# Fitting a nanobody to the helices and strand of thioredoxin

This site on an Actinomycetes thioredoxin posed a problem of mixed chemistry. Nonpolar side chains sat among amides and charged groups, spread over helices and a neighboring strand, so a binder had to cover greasy surface while keeping polar groups supplied with hydrogen bonds. All structures and outcomes here were computational predictions, and none came from an experiment.

Target sequence: MTDSEKSATIKVTDASFATDVLSSNKPVLVDFWATWCGPCKMVAPVLEEIATERATDLTVAKLDVDTNPETARNFQVVSIPTLILFKDGQPVKRIVGAKGKAALLRELSDVVPNLN

Starting nanobody: QVQLQESGGGLVQAGGSLRLSCAASGSTVSDLSFGWYRQAPGKEREFVAAIYPSGTTYYRDSVKGRFTISRDNAKNTVYLQMNSLKPEDTAVYYCAAARPGELFPWRYWGQGTQVTVSS

Computed backbone of the complex, before any changes:
């Protein structure tokens, strides 16, 4: 029974961050975004593609900075969109600004295998 | 430069408690973020707990309610109080730290302290 095919990205919050991101057994790419952020809207479909195509290697999560300011502050997110890649419970790469799919995959490839 | 030294590990019966300490020395340690990680034989290193300068704490689900991370800025020391210990908590526990600009990845690591929980 398949009931979760509508979006490949997961929503995370200040309350769920330790569970869904820091405790994950896969690398987690976290998109720090807000509803007022135009460039964030340009990144969203690219992230859905990556999340779908690379689900076995990577989890893609989205965190709304307006409703989750503690986590955004703790990881020093000062502009959006900002993507932070977490591996083994630690942040390992920060990608600032809207980027296309090929550029994102290139940035991630030194940490997440099989993204080439 | 920051150096980290863990202590407080040892052998304890299931249900028991241990308090791990991690003393930080070197330049400017008051704005550090701290984390505890652990690695059991044959397994990947995993996140246990973290504390940020804001006071925010994060815990792995399997330790939440049993483990408490805290810090003593006067002693430049972070603690992990581990209660209700289980055999699956057996691992080498590592302290890690980073300055705000050094979160990617965490820059400073201790040598680790062994925790063994017998049934």
């Amino acid at each position: 029974m398949t009931d979760s095919e509508k979006s490949a990205t997961i929503k995370v919050t200040d309350a769920s961050f330790a569970t869904d991101v820091l405790s994950s057994n896969k690398p987690v790419l976290v998109d720090f975004w807000a509803t007022w952020c135009g460039p964030c809207k340009m990144v969203a479909p690219v992230l859905e593609e990556i999340a779908t195509e690379r689900a076995t290697d990577l989890t893609v999560a989205k965190l709304d900075v307006d409703t989750n300011p503690e986590t955004a502050r703790n990881f020093q997110v000062v502009s959006i969109p900002t993507l932070i890649l977490f591996k083994d419970g630690q942040p390992v790469k920060r990608i600032v600004g809207a980027k296309g799919k090929a550029a994102l995959l290139r940035e991630l490839s030194d940490v997440v295998p099989n993204l080439n | 430069q920051v150096q980290l030294q863990e202590s407080g590990g040892g052998l304890v019966q299931a249900g028991g408690s241990l308090r791990l300490s991690c003393a930080a020395s070197g330049s400017t340690v008051s704005d550090l973020s701290f984390g505890w990680y652990r690695q059991a034989p044959g397994k990947e290193r995993e996140f246990v707990a973290a504390i940020y300068p804001s006071g925010t704490t994060y815990y792995r689900d399997s330790v939440k309610g049993r483990f408490t991370i805290s810090r003593d800025n006067a002693k430049n020391t972070v603690y992990l109080q581990m209660n209700s210990l289980k055999p699956e908590d057996t691992a080498v526990y590592y302290c890690a730290a980073a300055r705000p600009g050094e979160l990617f990845p965490w820059r400073y690591w201790g040598q680790g302290t062994q925790v063994t929980v017998s049934s």

In the starting model, the binder's CDR2 loop lay against the helices and CDR3 reached the target strand running from Q90 to R94. Binder framework residues Y37, F47 and D61 met target G89, L22 and T19, respectively. Each round was built on the best design so far, called the baseline.

## Round 1

Y58->N/F104->M came out far behind in the prediction. In CDR2, Y58 had rested on target F17, A18 and L22 while hydrogen bonding to T71 and N74. In CDR3, F104 had covered target I84 and P91 through R94. With both rings gone, the binder could not be placed reliably, and the effects of the two changes could not be separated.

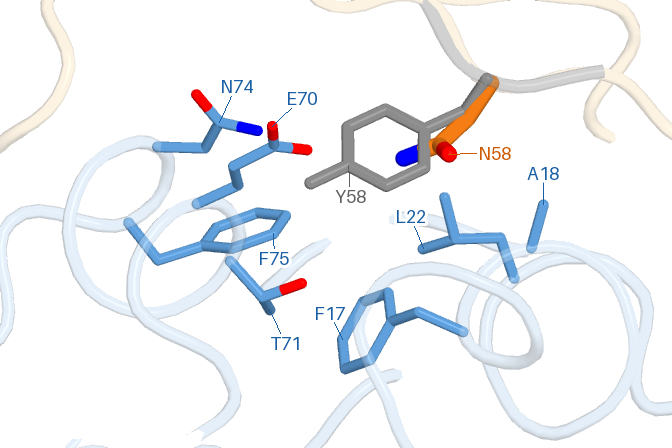
Y58->N is shown with the old side chain gray, the new one orange, and target residues including F17, L22 and N74 blue. Dashes in these pictures mark polar contacts in a single prediction; the discussion ignores those that don't recur across predictions.

## Round 2

Y58->R/G101->H was predicted to diminish binding sharply, and no dependable binding geometry emerged. G101 in CDR3 had only grazed target Q76, so position 58 had more to lose. A flexible, charged arginine plausibly suited the nonpolar helical patch poorly, though losing a loop glycine may also have mattered.

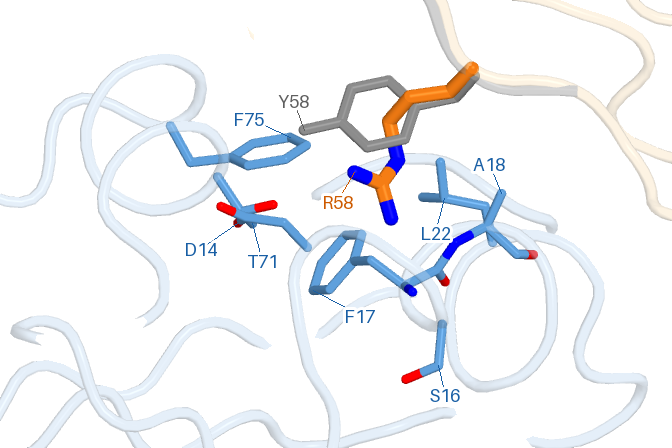
Y58->R, overlaid on the earlier design's pose, appears beside target F17, A18 and L22.

## Round 3

Y52->F/F104->G/W106->F came out ahead in the prediction and became the baseline. In CDR2, F52 still lay against target N74 and F75, suggesting that the hydroxyl was dispensable. In CDR3, G104 gave up broad side-chain contact but formed a main-chain hydrogen bond with the backbone of target P91. F106 kept its backbone bond and packing with target Q90 while losing P91, and binder P100 lost its backbone bond to target Q76.

Glycine may have let the loop approach the strand more closely, but none of these changes was tested alone.

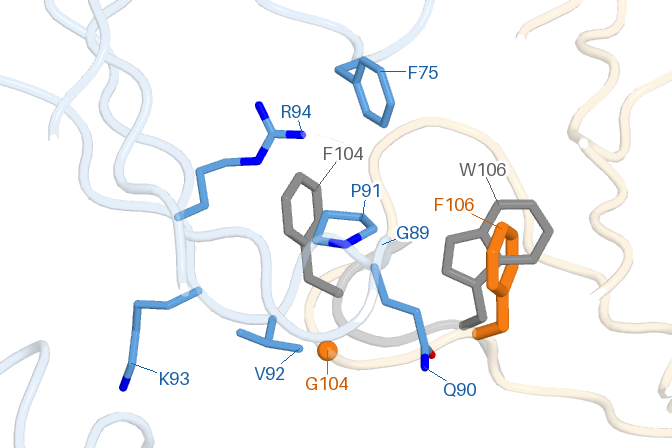
F104->G/W106->F is shown along target G89 through R94.

## Round 4

The CDR3 changes G101->Y/L103->I/P105->I fell behind the new baseline in the prediction. Y101 gained packing against target Q76, and I105 gained both packing and a backbone hydrogen bond with target P91. However, L103 had leaned on target K93, whereas I103 only skimmed the strand. Isoleucine's branching near the backbone, or altered loop flexibility, may have outweighed the gains.

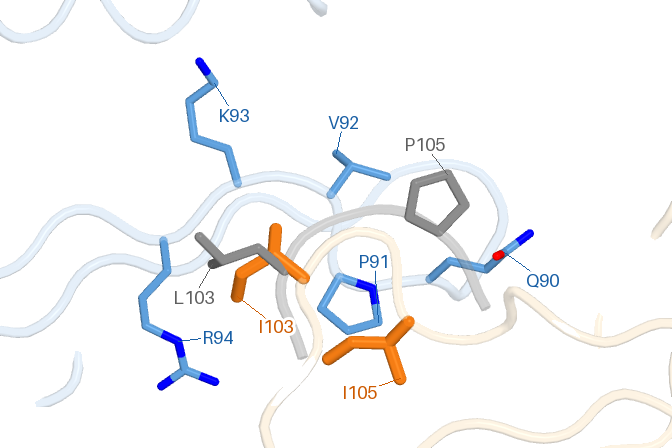
L103->I/P105->I appears with target Q90 through R94.

## Round 5

On its own, F106->Y was predicted to boost binding, and it was carried forward. This CDR3 residue retained its backbone hydrogen bond to target Q90, although its packing there dropped away in this model. The added hydroxyl had no evident partner, so the contacts did not explain the gain.

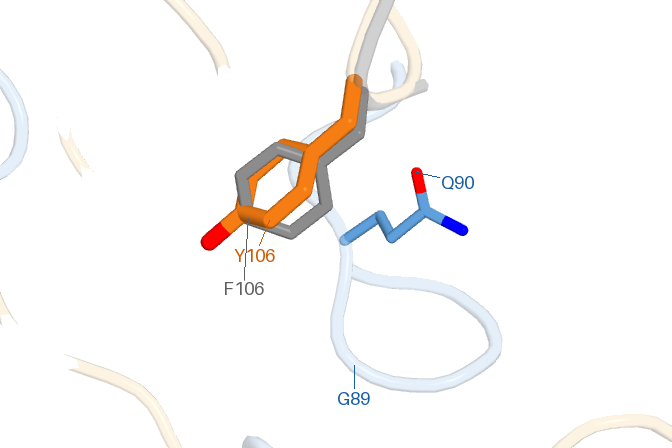
F106->Y is shown beside target G89 and Q90.

## Round 6

With P53->W/R107->K, the design moved ahead in the prediction, and both changes entered the baseline. P53 in CDR2 had made no consistent target contact, whereas W53 lay against target R73. A broad indole ring is a good partner for arginine's long chain and flat charged tip.

Position 107 in CDR3 had no lasting contact before or after, though binder L103 picked up target V92 and Y106 picked up P91. Tryptophan offered the more direct explanation, but an indirect effect of lysine remained possible.

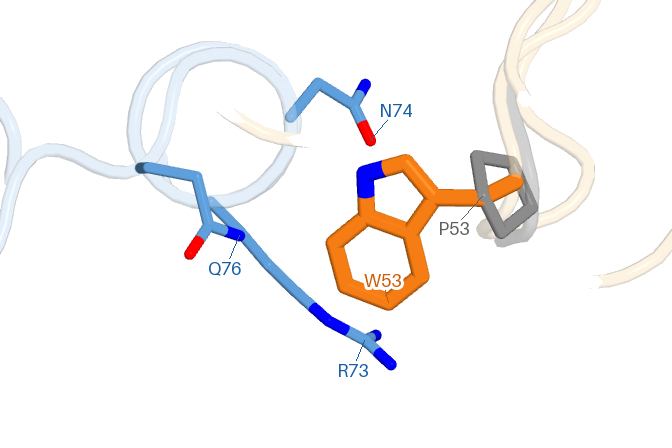
P53->W appears with target R73, N74 and Q76.

## Round 7

S54->T/L103->Y/Y106->F finished about level in the prediction, so the baseline stayed. In CDR2, T54 preserved serine's hydrogen bond to target N74 and added contact with R73. Position 103 moved from target P91, V92 and K93 to Q76 and R94, while F106 lost its packing against P91 and G104 its backbone bond there. New hydrogen bonds from binder Y37 to target Q90 and binder G101 to target Q76 may have compensated.

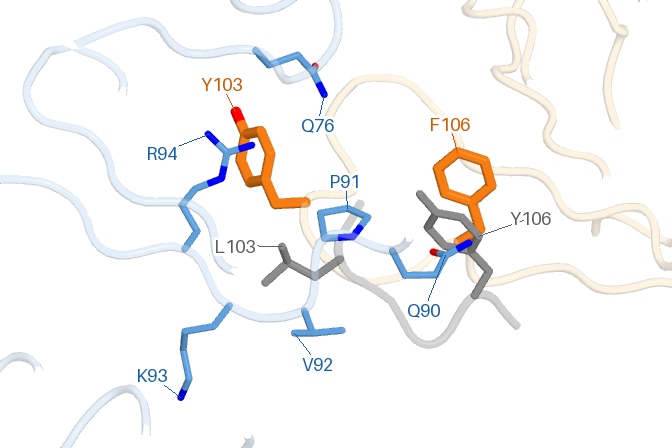
L103->Y/Y106->F is shown with target Q76 and Q90 through R94.

## Round 8

The prediction put F52->L/Y106->F far behind. L52 still touched target N74 and F75, while F106 kept Q90 but lost P91. Elsewhere, binder W53 left target R73 and Y58 lost its bond to T71, although W53 and T56 formed new hydrogen bonds. A flat ring at 52 may have helped seat its CDR2 neighbors, but the change at 106 could have shared the cost.

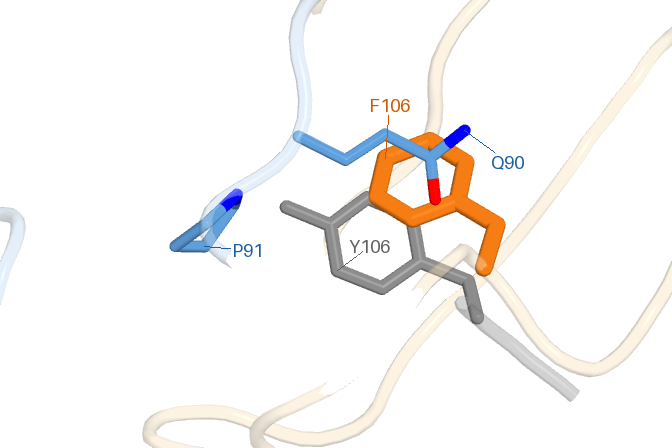
Y106->F appears next to target Q90 and P91.

## Round 9

The single change L103->Q was predicted to diminish binding greatly. Leucine had covered target P91, V92 and K93, whereas glutamine turned to R94, touching it and forming a hydrogen bond. Binder G104 lost its backbone bond to P91, and P100 lost target Q76. This suggested that leucine's nonpolar bulk held CDR3 against the strand, a job the new polar contact could not replace.

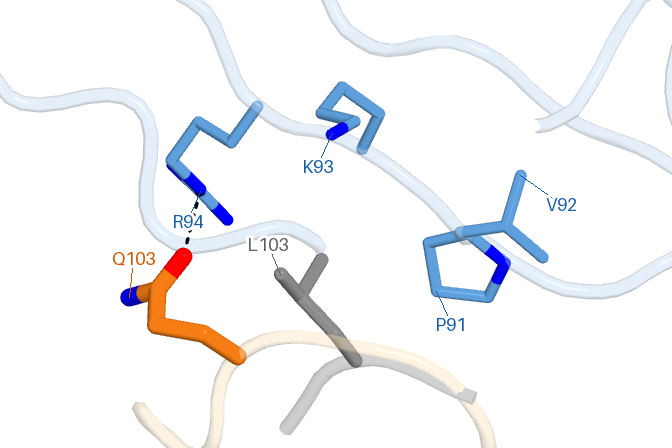
L103->Q is shown against target P91 through R94.

## Round 10

S54->T/L103->Y came out behind in the prediction. Y103 bonded to the backbone of target F75 and contacted P91, K93 and R94, but missed V92. T54 kept the bond to target N74 and reached R73, while binder W53 lost R73 and Y106 lost P91. The new contacts apparently came at the expense of existing ones.

This variant differed from round 7 only in having Y106, so tyrosine's predicted advantage there seemed to depend on its neighbors.

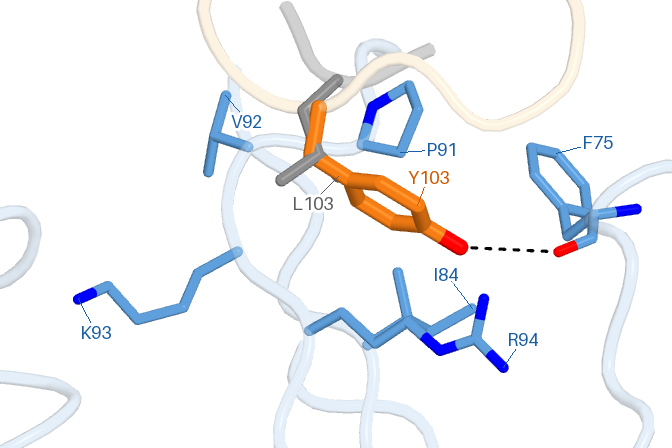
L103->Y appears among target F75, I84 and P91 through R94.

## Round 11

A large drop in predicted binding followed S54->T/E102->N. T54 again bonded to target N74 and touched R73 as W53 lost it. In CDR3, E102 had only brushed target P91, and N102 found no regular partner. Binder P100 also lost Q76, and L103 lost V92. Removing a negative charge near target K93 and R94 might have hurt, but the direct contacts hardly explained so large a drop.

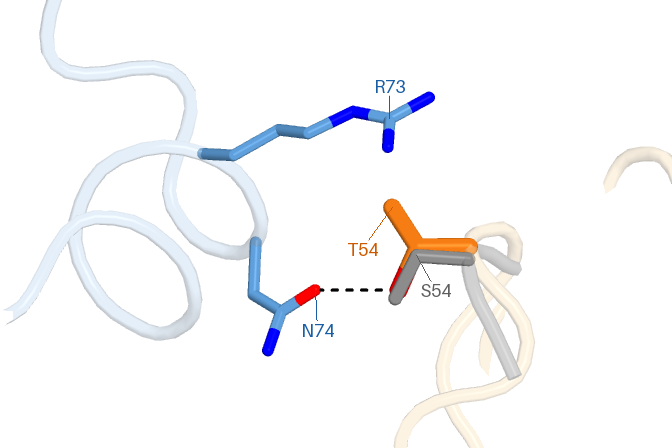
S54->T is shown beside target R73 and N74.

## Round 12

Y58->L/P100->E/Y106->A landed far behind in the prediction. L58 barely reached the helical patch and had no hydroxyl for target T71 and N74. In CDR3, E100 made only faint contact with target Q76, and A106 kept the backbone bond to Q90 without the ring's packing. Contact thinned in both loops, so no one change could take the blame.

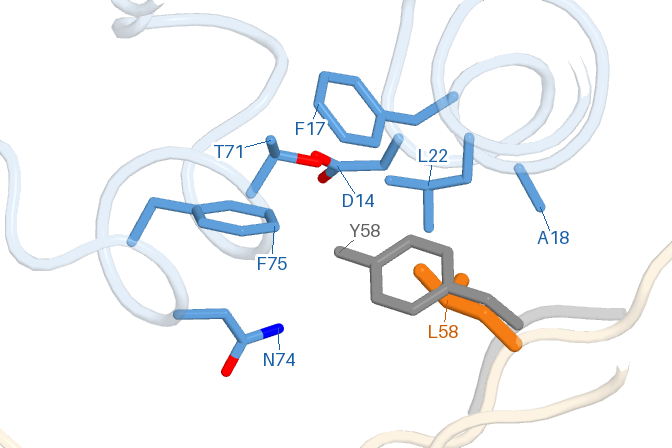
Y58->L appears with target residues including F17, A18, L22 and T71.

## Round 13

G101->S/E102->Y was predicted to diminish binding substantially. Both original residues had been at the fringe of the interface. S101 remained there, near target Q76, and Y102 made no persistent contact. Their neighbors lost more: binder P100, L103 and Y106 parted from target Q76, V92 and P91, respectively. The original pair may therefore have mattered by shaping CDR3.

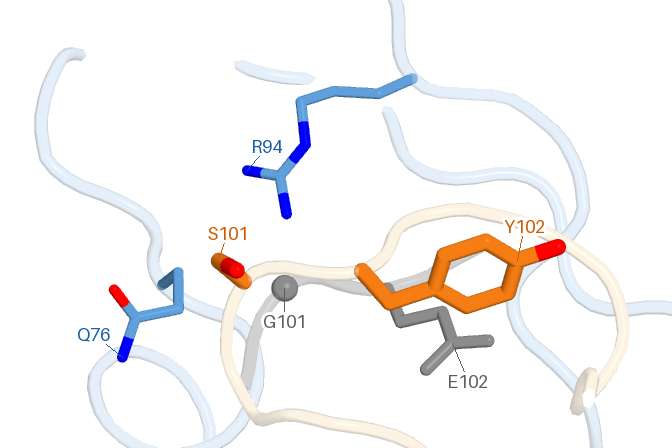
G101->S/E102->Y is shown with target Q76 and R94.

## Round 14

The CDR2 pair S54->N/Y58->D fell far behind in the prediction, with no trustworthy placement of the binder. Both original side chains had hydrogen bonded to target N74. Aspartate was probably too short to reproduce tyrosine's bonds and costly to bury against target F17, A18 and L22, although its effect was not isolated.

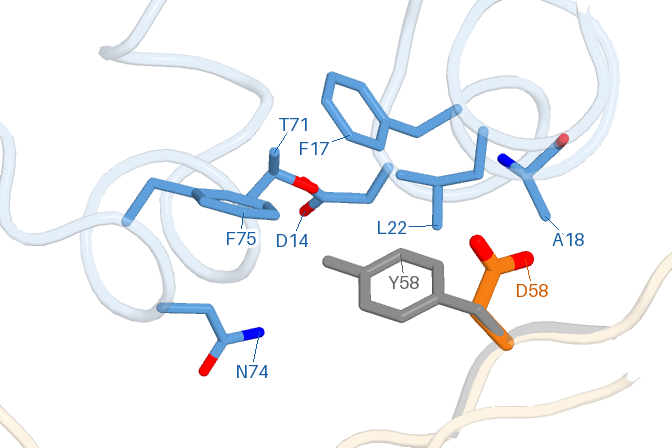
Y58->D, overlaid on the earlier design's pose, appears near target F17, L22 and N74.

## Round 15

P100->H alone came out behind in the prediction. Proline had rested against target Q76, whereas histidine held no stable contact. Binder L103 shifted to Q76 and abandoned target P91, V92 and K93. Proline's constrained backbone likely helped point that leucine toward the strand.

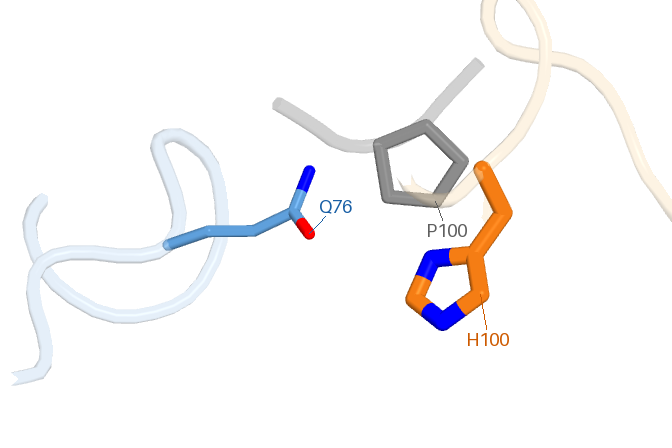
P100->H is shown with target Q76.

## Round 16

Together, S54->R/Y58->H/G101->F were predicted to diminish binding severely. R54 lost serine's hydrogen bond and brought a positive charge close to target R73. H58 still covered target F17, A18 and L22 but bonded to neither T71 nor N74. F101 gained packing against target Q76, while binder W53 lost R73 and Y37 lost its bond to G89. Charge repulsion and missing hydrogen bonds were both plausible causes.

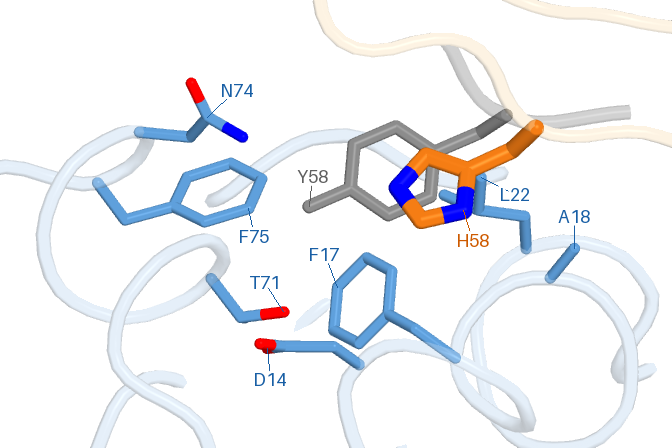
Y58->H appears among target F17, A18, L22, T71 and N74.

## Round 17

F52->T/W53->Y/Y106->T trailed far behind in the prediction. T52 kept target N74 but lost F75, Y53 only grazed R73, and T106 lost its hold on Q90 and P91. Binder L103 also slipped from P91 and V92. All three replacements were smaller and probably covered too little surface.

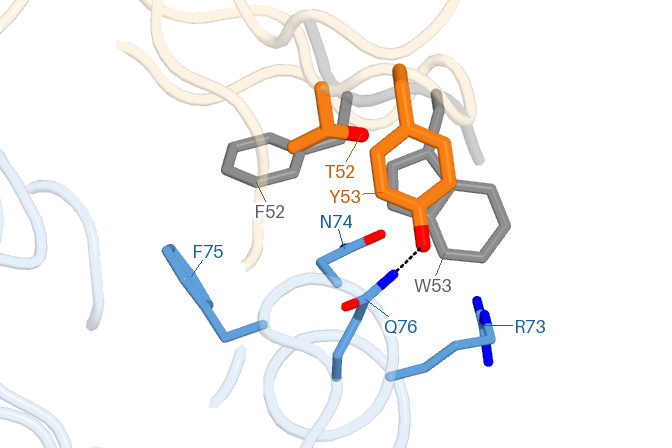
F52->T/W53->Y is shown beside target R73 through Q76.

## Round 18

G101->L/L103->P left the design far behind in the prediction. L101 gained contact with target Q76, but P103 lost leucine's packing along the strand, and binder Y106 lost target P91. Proline's short reach and rigid backbone probably fit poorly here, and replacing glycine may have restricted the loop further.

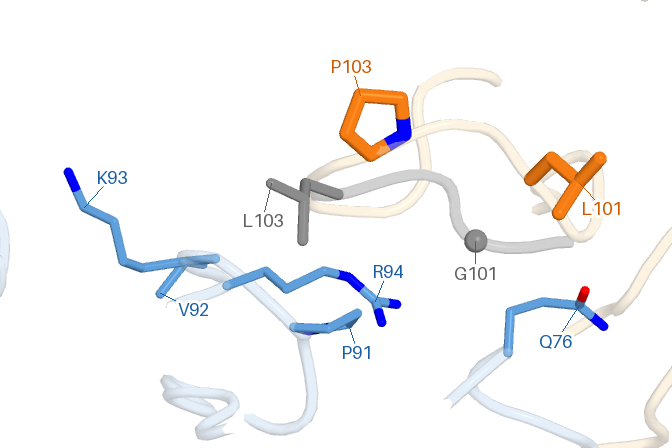
G101->L/L103->P appears with target Q76 and P91 through R94.

## The final design

The best design was the baseline set in round 6, which came out far ahead of the start in the prediction and had a confidently modelled interface. It carried Y52->F/P53->W/F104->G/W106->Y/R107->K.

Final sequence: QVQLQESGGGLVQAGGSLRLSCAASGSTVSDLSFGWYRQAPGKEREFVAAIFWSGTTYYRDSVKGRFTISRDNAKNTVYLQMNSLKPEDTAVYYCAAARPGELGPYKYWGQGTQVTVSS

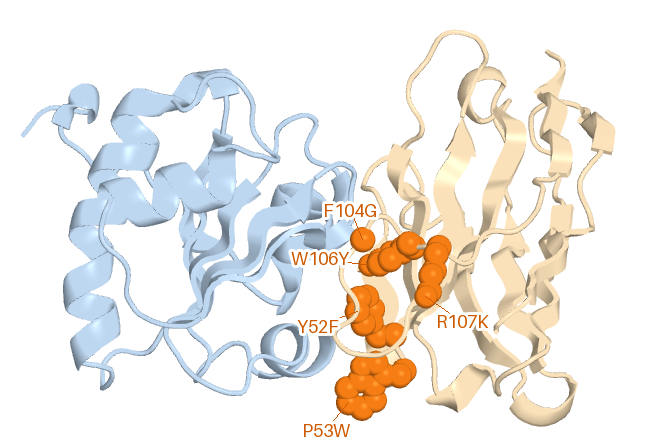
The final complex is shown with the target pale blue, the binder pale orange, and side chains that differ from the start as orange spheres.

## What this target wanted from a binder

On the helices, the predictions favored an aromatic CDR2: F52 against target N74 and F75, W53 against R73, and Y58 combining a ring over F17, A18 and L22 with hydrogen bonds to T71 and N74. Every variant lacking Y58 fell far behind, though each carried other changes. The small hydroxyl side chains of binder S54 and T56 also bonded to N74, while framework Y37, F47 and D61 supplied contacts at positions that were never varied.

Along the strand, the predictions favored nonpolar L103 over target P91 through K93, G104 bonding backbone to backbone with P91, and an aromatic ring at binder position 106 beside Q90. P100, G101 and E102 appeared to support that loop shape.

The predictions argued against shrinking the CDR2 rings, placing positive charge beside target R73, putting glutamine or proline at binder position 103, or adding bulk at 101 to reach target Q76. New contacts generally failed to pay when they displaced the CDR2 rings or pulled L103 off the strand.